Substitutions in a minibinder against an ABM domain-containing protein from Sordariaceae

Target sequence: MPDEIPIPDNDQAPPEPETQTAKSSPSPSYAIPEGEFCVFGKVYARPQHASALARVYEETTRLAASEPGMIYYSISQEPEAEDTTTDDAGRGEGGGGGEKKRSRVFYFFEQYTGREAFEAHNRQPIIRKLLDEDKYIETVEDVVFTKPLKGVGSVGPAGK

Starting binder: SVEIKKEENRMKIKLELDGYDVTVKMRRAREEELEDEDNEDAIWKITLIIMAKDGDYSTFFVGKAYVTSDDDKEIEEEVREFIKEEILN

Folding the sequences together gives this model.
């Protein structure tokens, strides 16, 4: 078993395909690990609001620097343009000027000392407003909670 | 009561359950998801649930959960059941 290896199997690893009830799958919510953890995910902005969402995330990034229990907070936006098209001009105009169409896809990577810090982050007024109102975010996808591996240090405030 | 905002490809439901104020966000199931036999009947995918009560505020990013109706009342019923069974237990 090559990769995932060593374990699964294989045939059936992706396993549970047997339930045909498309309704509620069990979801432990989904399972935020105990203790320190990381969370990753993807956010799609509404098409007309990619720039506005980017500005909100710049502010939340600034605020994150002082949040208790926030070990790492990084929001990135997919680069625009390179694939958009190439009729030719695409490359030379990279810096040009006009407003390029900004990507509506953002990725987040966050690391917390524990669930309480994660919940406190989500209780901040700017985050509550962002998530409760449907103005800027179209959907959040592909969220994964993980545990950092030992050994290589997490990046965070030294000593705290 | 229940407040539903429904757009072409996403919807939001606000409801009260067991003393919680609950917000549920969903998007339409994607064609790729319907190709999976487990999800052939999916119409909506639940993506986010926010639950608030007495100053507590919890956010649940939902992995694999689908609703199989496009009727607002049935959607609400499926969503309430999901929350009771999977989040509140």
């Amino acid at each position: 078993m090559p990769d995932e290896i060593p374990i699964p199997d294989n045939d059936q690893a992706p396993p549970e395909p047997e339930t045909q009830t498309a309704k509620s799958s069990p979801s432990p919510s989904y399972a935020i690990p105990e203790g320190e953890f990381c969370v990753f995910g993807k956010v799609y902005a509404r098409p007309q609001h990619a720039s506005a969402l980017a500005r909100v995330y710049e502010e939340t990034t600034r605020l994150a620097a002082s949040e208790p229990g926030m070990i790492y907070y990084s929001i990135s936006q997919e680069p625009e343009a390179e694939d958009t098209t190439t009729d030719d001009a695409g490359r030379g105009e990279g810096g040009g000027g006009g407003e390029k169409k900004r990507s509506r896809v953002f990725y987040f990577f966050e690391q917390y000392t524990g669930r309480e810090a994660f919940e406190a982050h989500n209780r901040q007024p700017i985050i509550r407003k962002l998530l409760d109102e449907d103005k800027y975010i179209e959907t959040v996808e592909d969220v994964v909670f993980t545990k950092p591996l030992k050994g290589v240090g997490s990046v965070g405030p030294a000593g705290k | 009561s229940v407040e539903i905002k429904k757009e072409e490809n996403r919807m939001k439901i606000k409801l009260e359950l067991d003393g919680y104020d609950v917000t549920v966000k969903m998007r339409r199931a994607r064609e790729e998801e319907l190709e999976d036999e487990d999800n052939e009947d999916a119409i909506w995918k639940i993506t986010l649930i926010i639950m608030a009560k007495d100053g507590d505020y919890s956010t649940f990013f939902v992995g694999k959960a689908y609703v199989t109706s496009d009727d607002d009342k049935e959607i609400e019923e499926e969503v309430r059941e999901f929350i009771k069974e999977e989040i509140l237990n």

All structures and binding effects described here came from calculation rather than experiment.

1. The first round applied p.Lys25Glu/p.Glu86Arg to the starting binder, the initial parent. Lys25 had formed a salt bridge with target Asp134 and a hydrogen bond to the backbone of target Leu131, while Glu86 grazed target Ser25 and Ser27. The pair was predicted to weaken binding greatly and was dropped. No reliable binding pose emerged. Placing an acid beside target Asp134 may have caused repulsion, but neither charge reversal was tested alone.

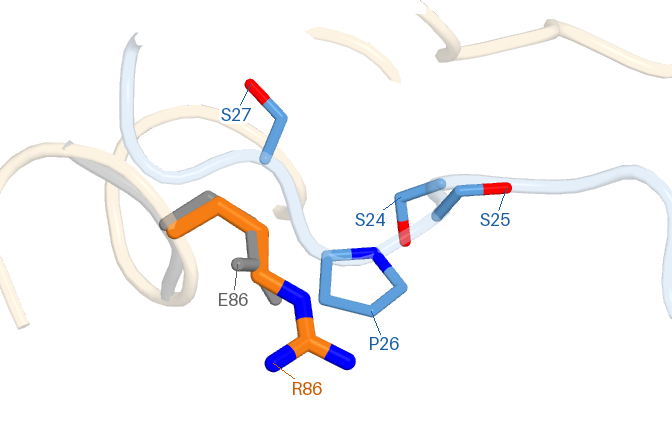
Binder p.Glu86Arg, laid onto the parent's pose near target Ser24 to Ser27, with the old side chain gray, the new one orange and target residues blue. Here and below, any dashes link polar atoms that lie close in one sampled model; a bond that most other predictions lack is treated as absent in the text.

2. In p.Phe60Gly/p.Thr68Trp, strand residue Phe60 had only brushed target Ser29, and loop residue Thr68 had no lasting contact. The calculation disfavored the variant. The binder shifted toward target Pro28 and lost packing against target Phe118, Asn122 and Glu141, while Trp68 found no partner. Glycine tends to destabilize strands, so it may have loosened the support for neighboring Thr59 and Phe61.

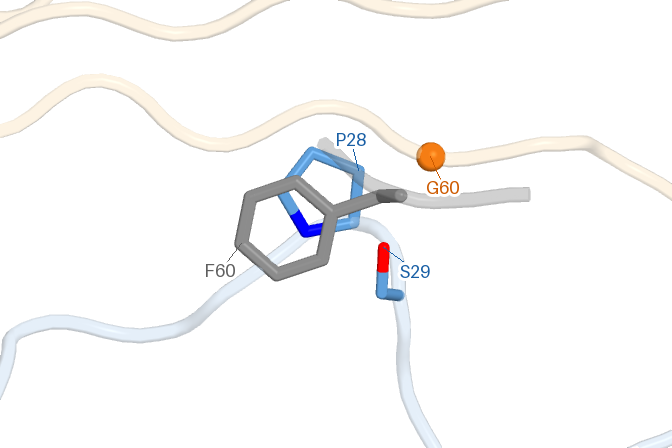
Binder p.Phe60Gly beside target Pro28 and Ser29.

3. Next came p.Ile50Glu/p.Tyr57Glu. On adjacent strands, Ile50 had packed against target Leu131, and Tyr57 against target Arg123 and Arg128. These substitutions were expected to hurt, so the parent stayed. In a shifted pose, Glu50 formed a salt bridge with target Arg128, but Glu57 barely reached the target. One new charge pair apparently could not replace the packing of two bulky side chains.

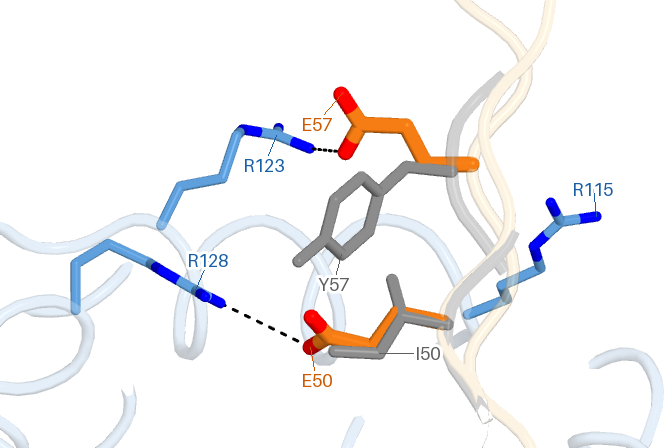
Binder p.Ile50Glu/p.Tyr57Glu near target Arg115, Arg123 and Arg128, with the parent laid onto the new pose.

4. The pair p.Lys6Arg/p.Thr68Asp altered a strand residue and a loop residue, neither in steady contact with the target. The calculation favored it, and it became the parent. The new side chains also made no steady contact, but the pose shifted, and binder Glu86 now packed against and hydrogen-bonded to target Tyr30. The benefit was presumably indirect and could not be assigned to either substitution.

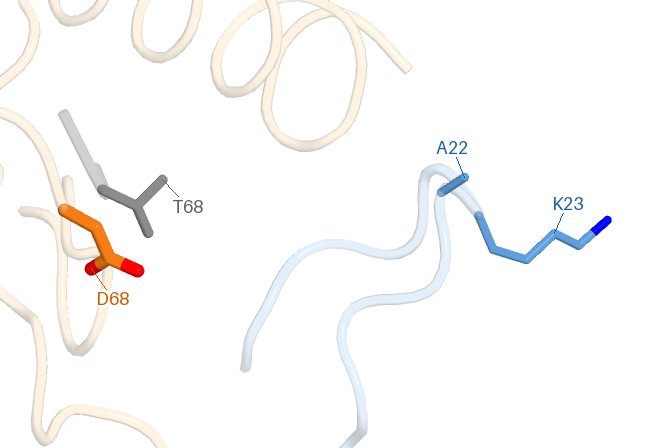
Binder p.Thr68Asp with target Ala22 and Lys23.

5. The single substitution p.Glu86Phe replaced that partner of target Tyr30, in the binder's second helix. Binding was predicted to weaken, and Glu86 was retained. The pose moved, and Phe86 lay against target Pro26 and Pro28 instead. Aromatic rings often pack well on proline, but here that seemed a poor trade for the contacts with Tyr30.

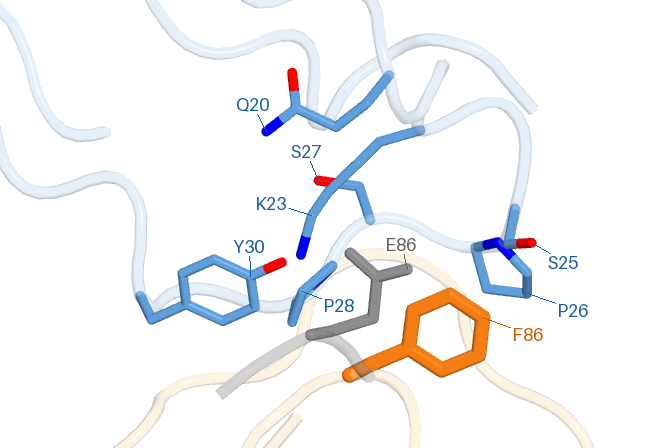
Binder p.Glu86Phe among target residues including Pro26, Pro28 and Tyr30.

6. With p.Ser58Gly/p.Glu86Arg, the same partner of target Tyr30 changed along with Ser58, a strand residue lacking steady contacts. The calculation strongly disfavored this combination. Arg86 still packed on target Tyr30 in a shifted pose, but without the hydrogen bond. That loss, or a strand made more flexible by glycine, could have contributed.

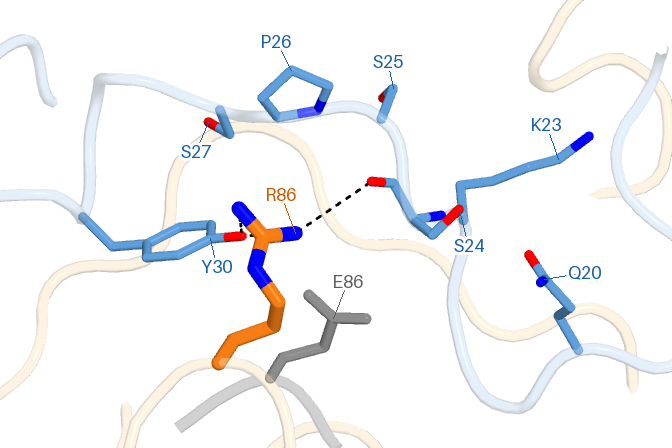
Binder p.Glu86Arg near target Ser24 to Ser27 and Tyr30.

7. The round with p.Lys5Glu/p.Glu7Thr involved two of the parent's salt bridges, from Lys5 to target Asp134 and from Glu7 to target Arg46. It was expected to hurt badly and was not kept. Glu5 put a negative charge near target Asp134, and Thr7 made no steady contact. Losing both attractions while adding a repulsion was the likely cost.

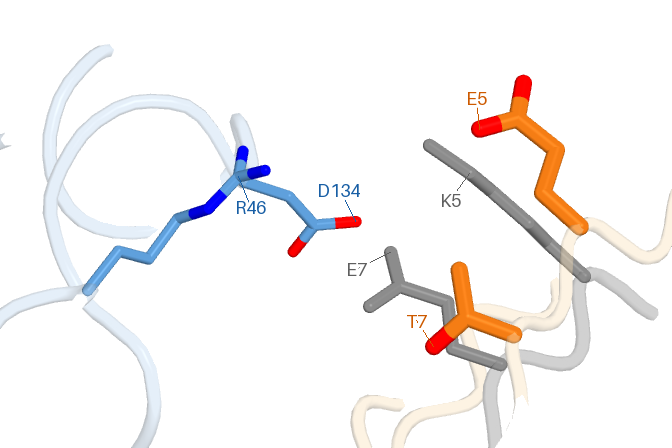
Binder p.Lys5Glu/p.Glu7Thr with target Arg46 and Asp134.

8. Strand residue Arg10, changed by p.Arg10Leu, had packed on target Glu138 and hydrogen-bonded to the backbone of target Ile137 and Glu138, close to the positive charge of target Arg46. Leucine was predicted to strengthen binding and passed into the parent. It gave up the hydrogen bonds but kept the packing on Glu138. Relief from repulsion by Arg46 probably outweighed the lost bonds.

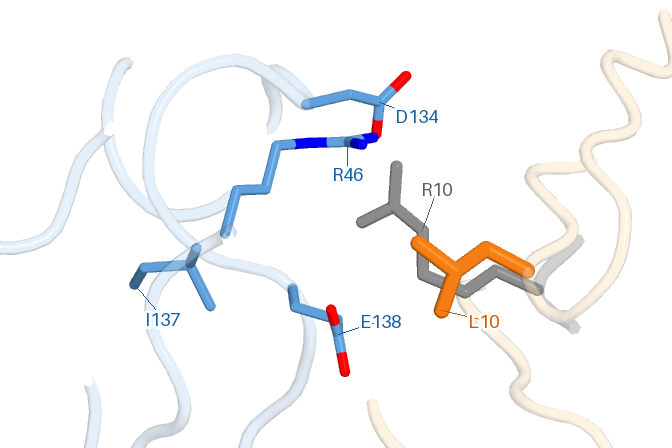
Binder p.Arg10Leu with target Arg46, Asp134, Ile137 and Glu138.

9. In the parent used for p.Glu7Asp/p.Glu86Phe, Glu7 still paired with target Arg46, whereas Glu86 only skimmed target Pro26 and Pro28. A large weakening of binding was predicted, and the parent stood. Asp7 lost the salt bridge, and Phe86 just grazed target Tyr30. Aspartate has glutamate's charge but is one carbon shorter, so reach may have mattered, although Phe86 had already been disfavored alone.

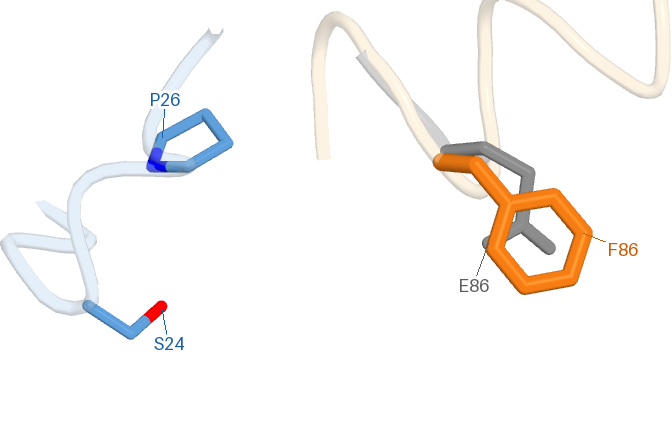
Binder p.Glu86Phe near target Ser24 and Pro26.

10. The substitutions p.Arg27Lys/p.Ile87Trp affected separate patches. Strand residue Arg27 had packed and formed a salt bridge with target Glu141, and helix residue Ile87 had rested on target Tyr30. The pair was heavily disfavored by the calculation. Lys27 preserved both interactions, but Trp87 had no stable contact, and in the altered pose binder Leu48 left target Leu131. This pointed toward the bulky tryptophan, without isolating it.

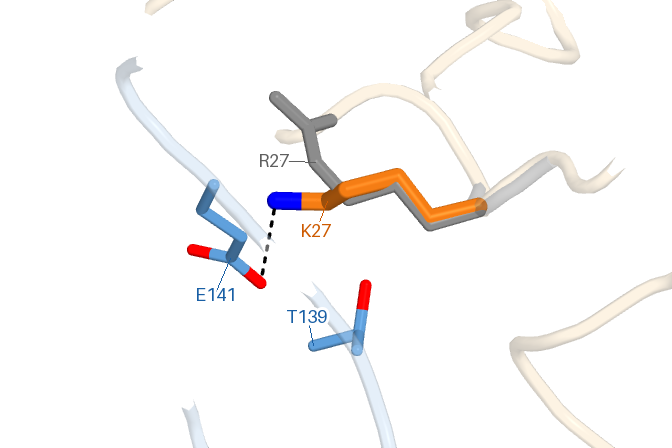
Binder p.Arg27Lys with target Thr139 and Glu141, the parent laid onto the new pose.

11. Two strand positions changed in p.Thr23Tyr/p.Phe61Val. Thr23 had hydrogen-bonded to target Asp132, and Phe61 had packed against target Phe118, Val140 and Val143. The variant was expected to hurt severely and was discarded. It could not be placed on the target with confidence. Valine was plausibly too small for that hydrophobic patch, though tyrosine might also have crowded target Asp132.

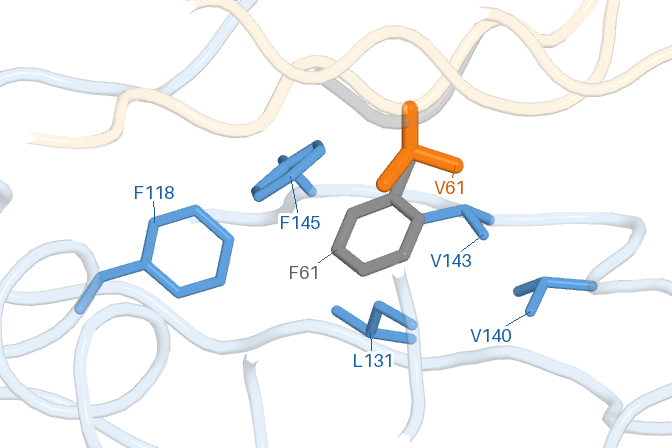
Binder p.Phe61Val, laid onto the parent's pose among target Phe118, Leu131, Val140, Val143 and Phe145.

12. Before p.Arg30His/p.Leu48Glu, loop residue Arg30 had supplied a second salt bridge to target Glu141, and strand residue Leu48 had packed on target Leu131. The calculation came out strongly against the pair. His30, shorter and mostly uncharged, lost its partner, while Glu48 lay against nonpolar target Val140. The pose shifted, and contacts with target Asp132 and Glu133 were lost. Either substitution could have been costly.

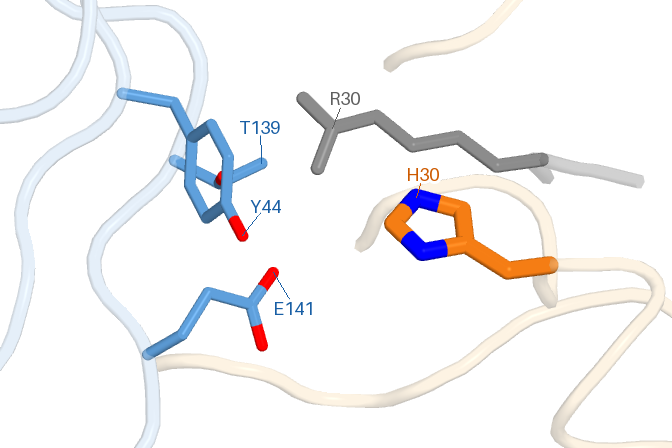
Binder p.Arg30His near target Tyr44, Thr139 and Glu141.

13. For p.Leu10Glu/p.Lys45Arg, the parent had Leu10 on target Glu138 and strand residue Lys45 in marginal contact with target Glu141. Binding was predicted to weaken sharply, so both residues stayed. Glu10 paired with target Arg46 but sat near the like charge of target Glu138, and binder Glu7 lost its own bridge to Arg46. Arg45 only grazed target Asp142. Together with round 8, this suggested that position 10, between opposite charges, suited a neutral side chain.

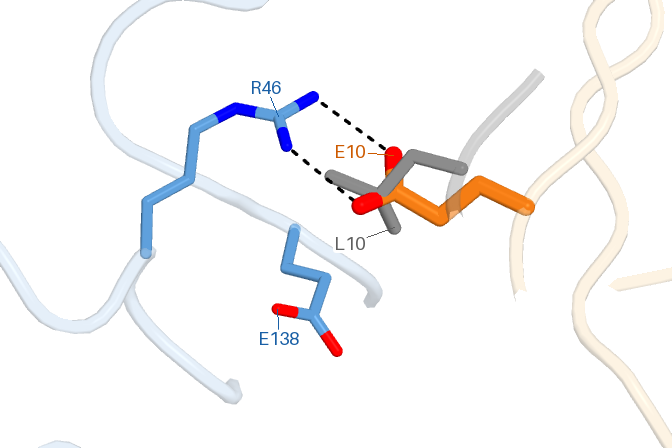
Binder p.Leu10Glu with target Arg46 and Glu138.

14. The pair p.Arg27Met/p.Leu48Phe revisited Arg27, the salt-bridge partner of target Glu141, and Leu48, which packed on target Leu131. It was expected to hurt considerably and was set aside. Met27 packed on target Thr139 and Phe48 on target Val140, while binder Lys45 picked up a bridge to Glu141. Contacts with target Asp132 and Glu133 disappeared as in round 12, hinting that Leu48 helped seat this part of the interface.

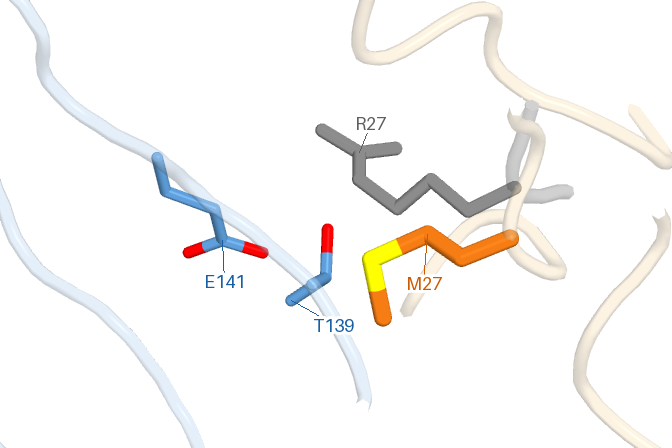
Binder p.Arg27Met with target Thr139 and Glu141.

15. Two strand threonines were replaced in p.Thr23Ile/p.Thr59Val. Thr23 had hydrogen-bonded to target Asp132, and Thr59 had packed on target Asn122. The substitutions were expected to help and were carried forward. Ile23 packed on Asp132, which gained a hydrogen bond from binder Tyr57, and Val59 reached target Leu131 as well as Asn122. Binder Lys12 and Lys25 lost their bridges to target Asp134. Both new residues kept threonine's strand-friendly branching, and their extra nonpolar packing probably compensated, though their shares were unknown.

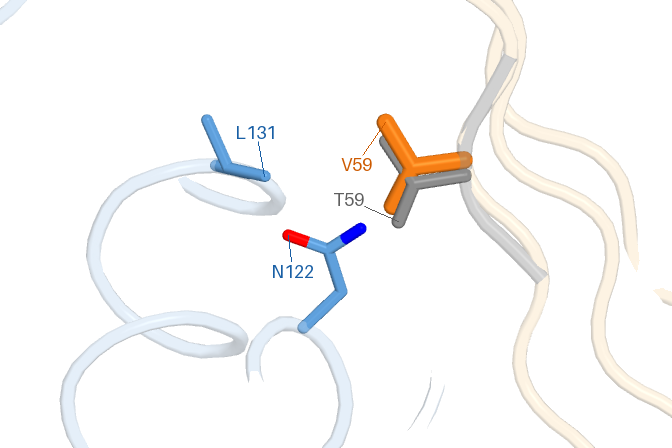
Binder p.Thr59Val with target Asn122 and Leu131.

16. The substitution p.Glu86His changed a residue that now had only a glancing contact with target Tyr30. Predicted binding was essentially unchanged, and the parent was kept. His86 lightly touched target Pro28 and Tyr30, and binder Arg27 lost its packing on target Thr139. With so little contact at position 86, there was perhaps little to gain or lose.

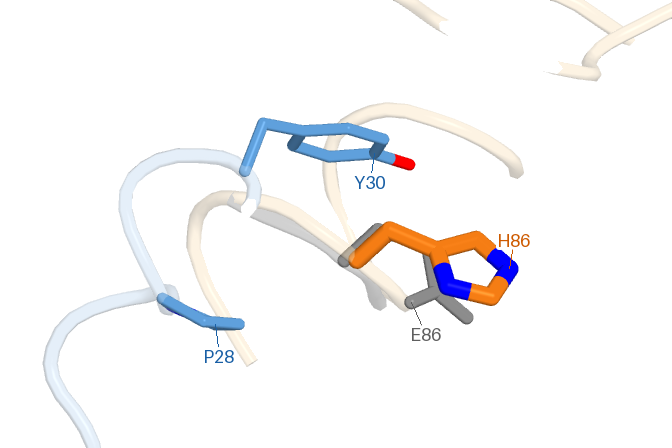
Binder p.Glu86His beside target Pro28 and Tyr30.

The best design was the parent from round 15, carrying p.Lys6Arg/p.Arg10Leu/p.Thr23Ile/p.Thr59Val/p.Thr68Asp. Its interface was modelled with confidence, and it was predicted to bind far more strongly than the starting binder.

Final binder: SVEIKREENLMKIKLELDGYDVIVKMRRAREEELEDEDNEDAIWKITLIIMAKDGDYSVFFVGKAYVDSDDDKEIEEEVREFIKEEILN

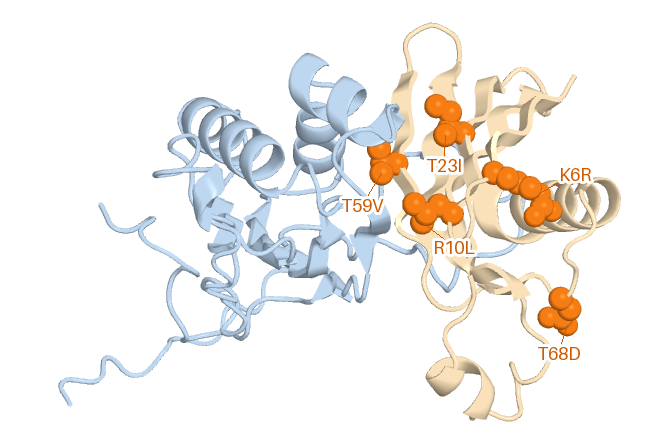
The final complex, with the target pale blue, the binder pale orange and side chains that differ from the start as orange spheres.

For this target, the predictions favored a largely nonpolar strand surface bordered by well-placed charges, although most of the evidence came from paired substitutions. Binder Phe61 supplied a large aromatic ring for target Phe118, Val140, Val143 and Phe145. Branched nonpolar residues at binder positions 50 and 59 covered target Leu131, with Leu48 worth preserving nearby and Ile23 against target Asp132. Binder Tyr57 packed on target Asn122, Arg123 and Arg128 and hydrogen-bonded to Asp132, while binder Phe60 and Ile87 rested on target Tyr30.

Around that core, the calculations favored a full-length glutamate at binder position 7 for target Arg46, neutral leucine at 10 beside target Glu138, and positive side chains at 27 and 30 for target Glu141. Binder Lys12 and Lys25 hydrogen-bonded to the target backbone from Leu131 to Glu133. Disfavored variants included those with acids at binder positions 5, 25, 48, 50 or 57, either charge at 10, glycine in the strand at 58 or 60, a small residue at 61, or bulky aromatics at 23, 48, 86 or 87.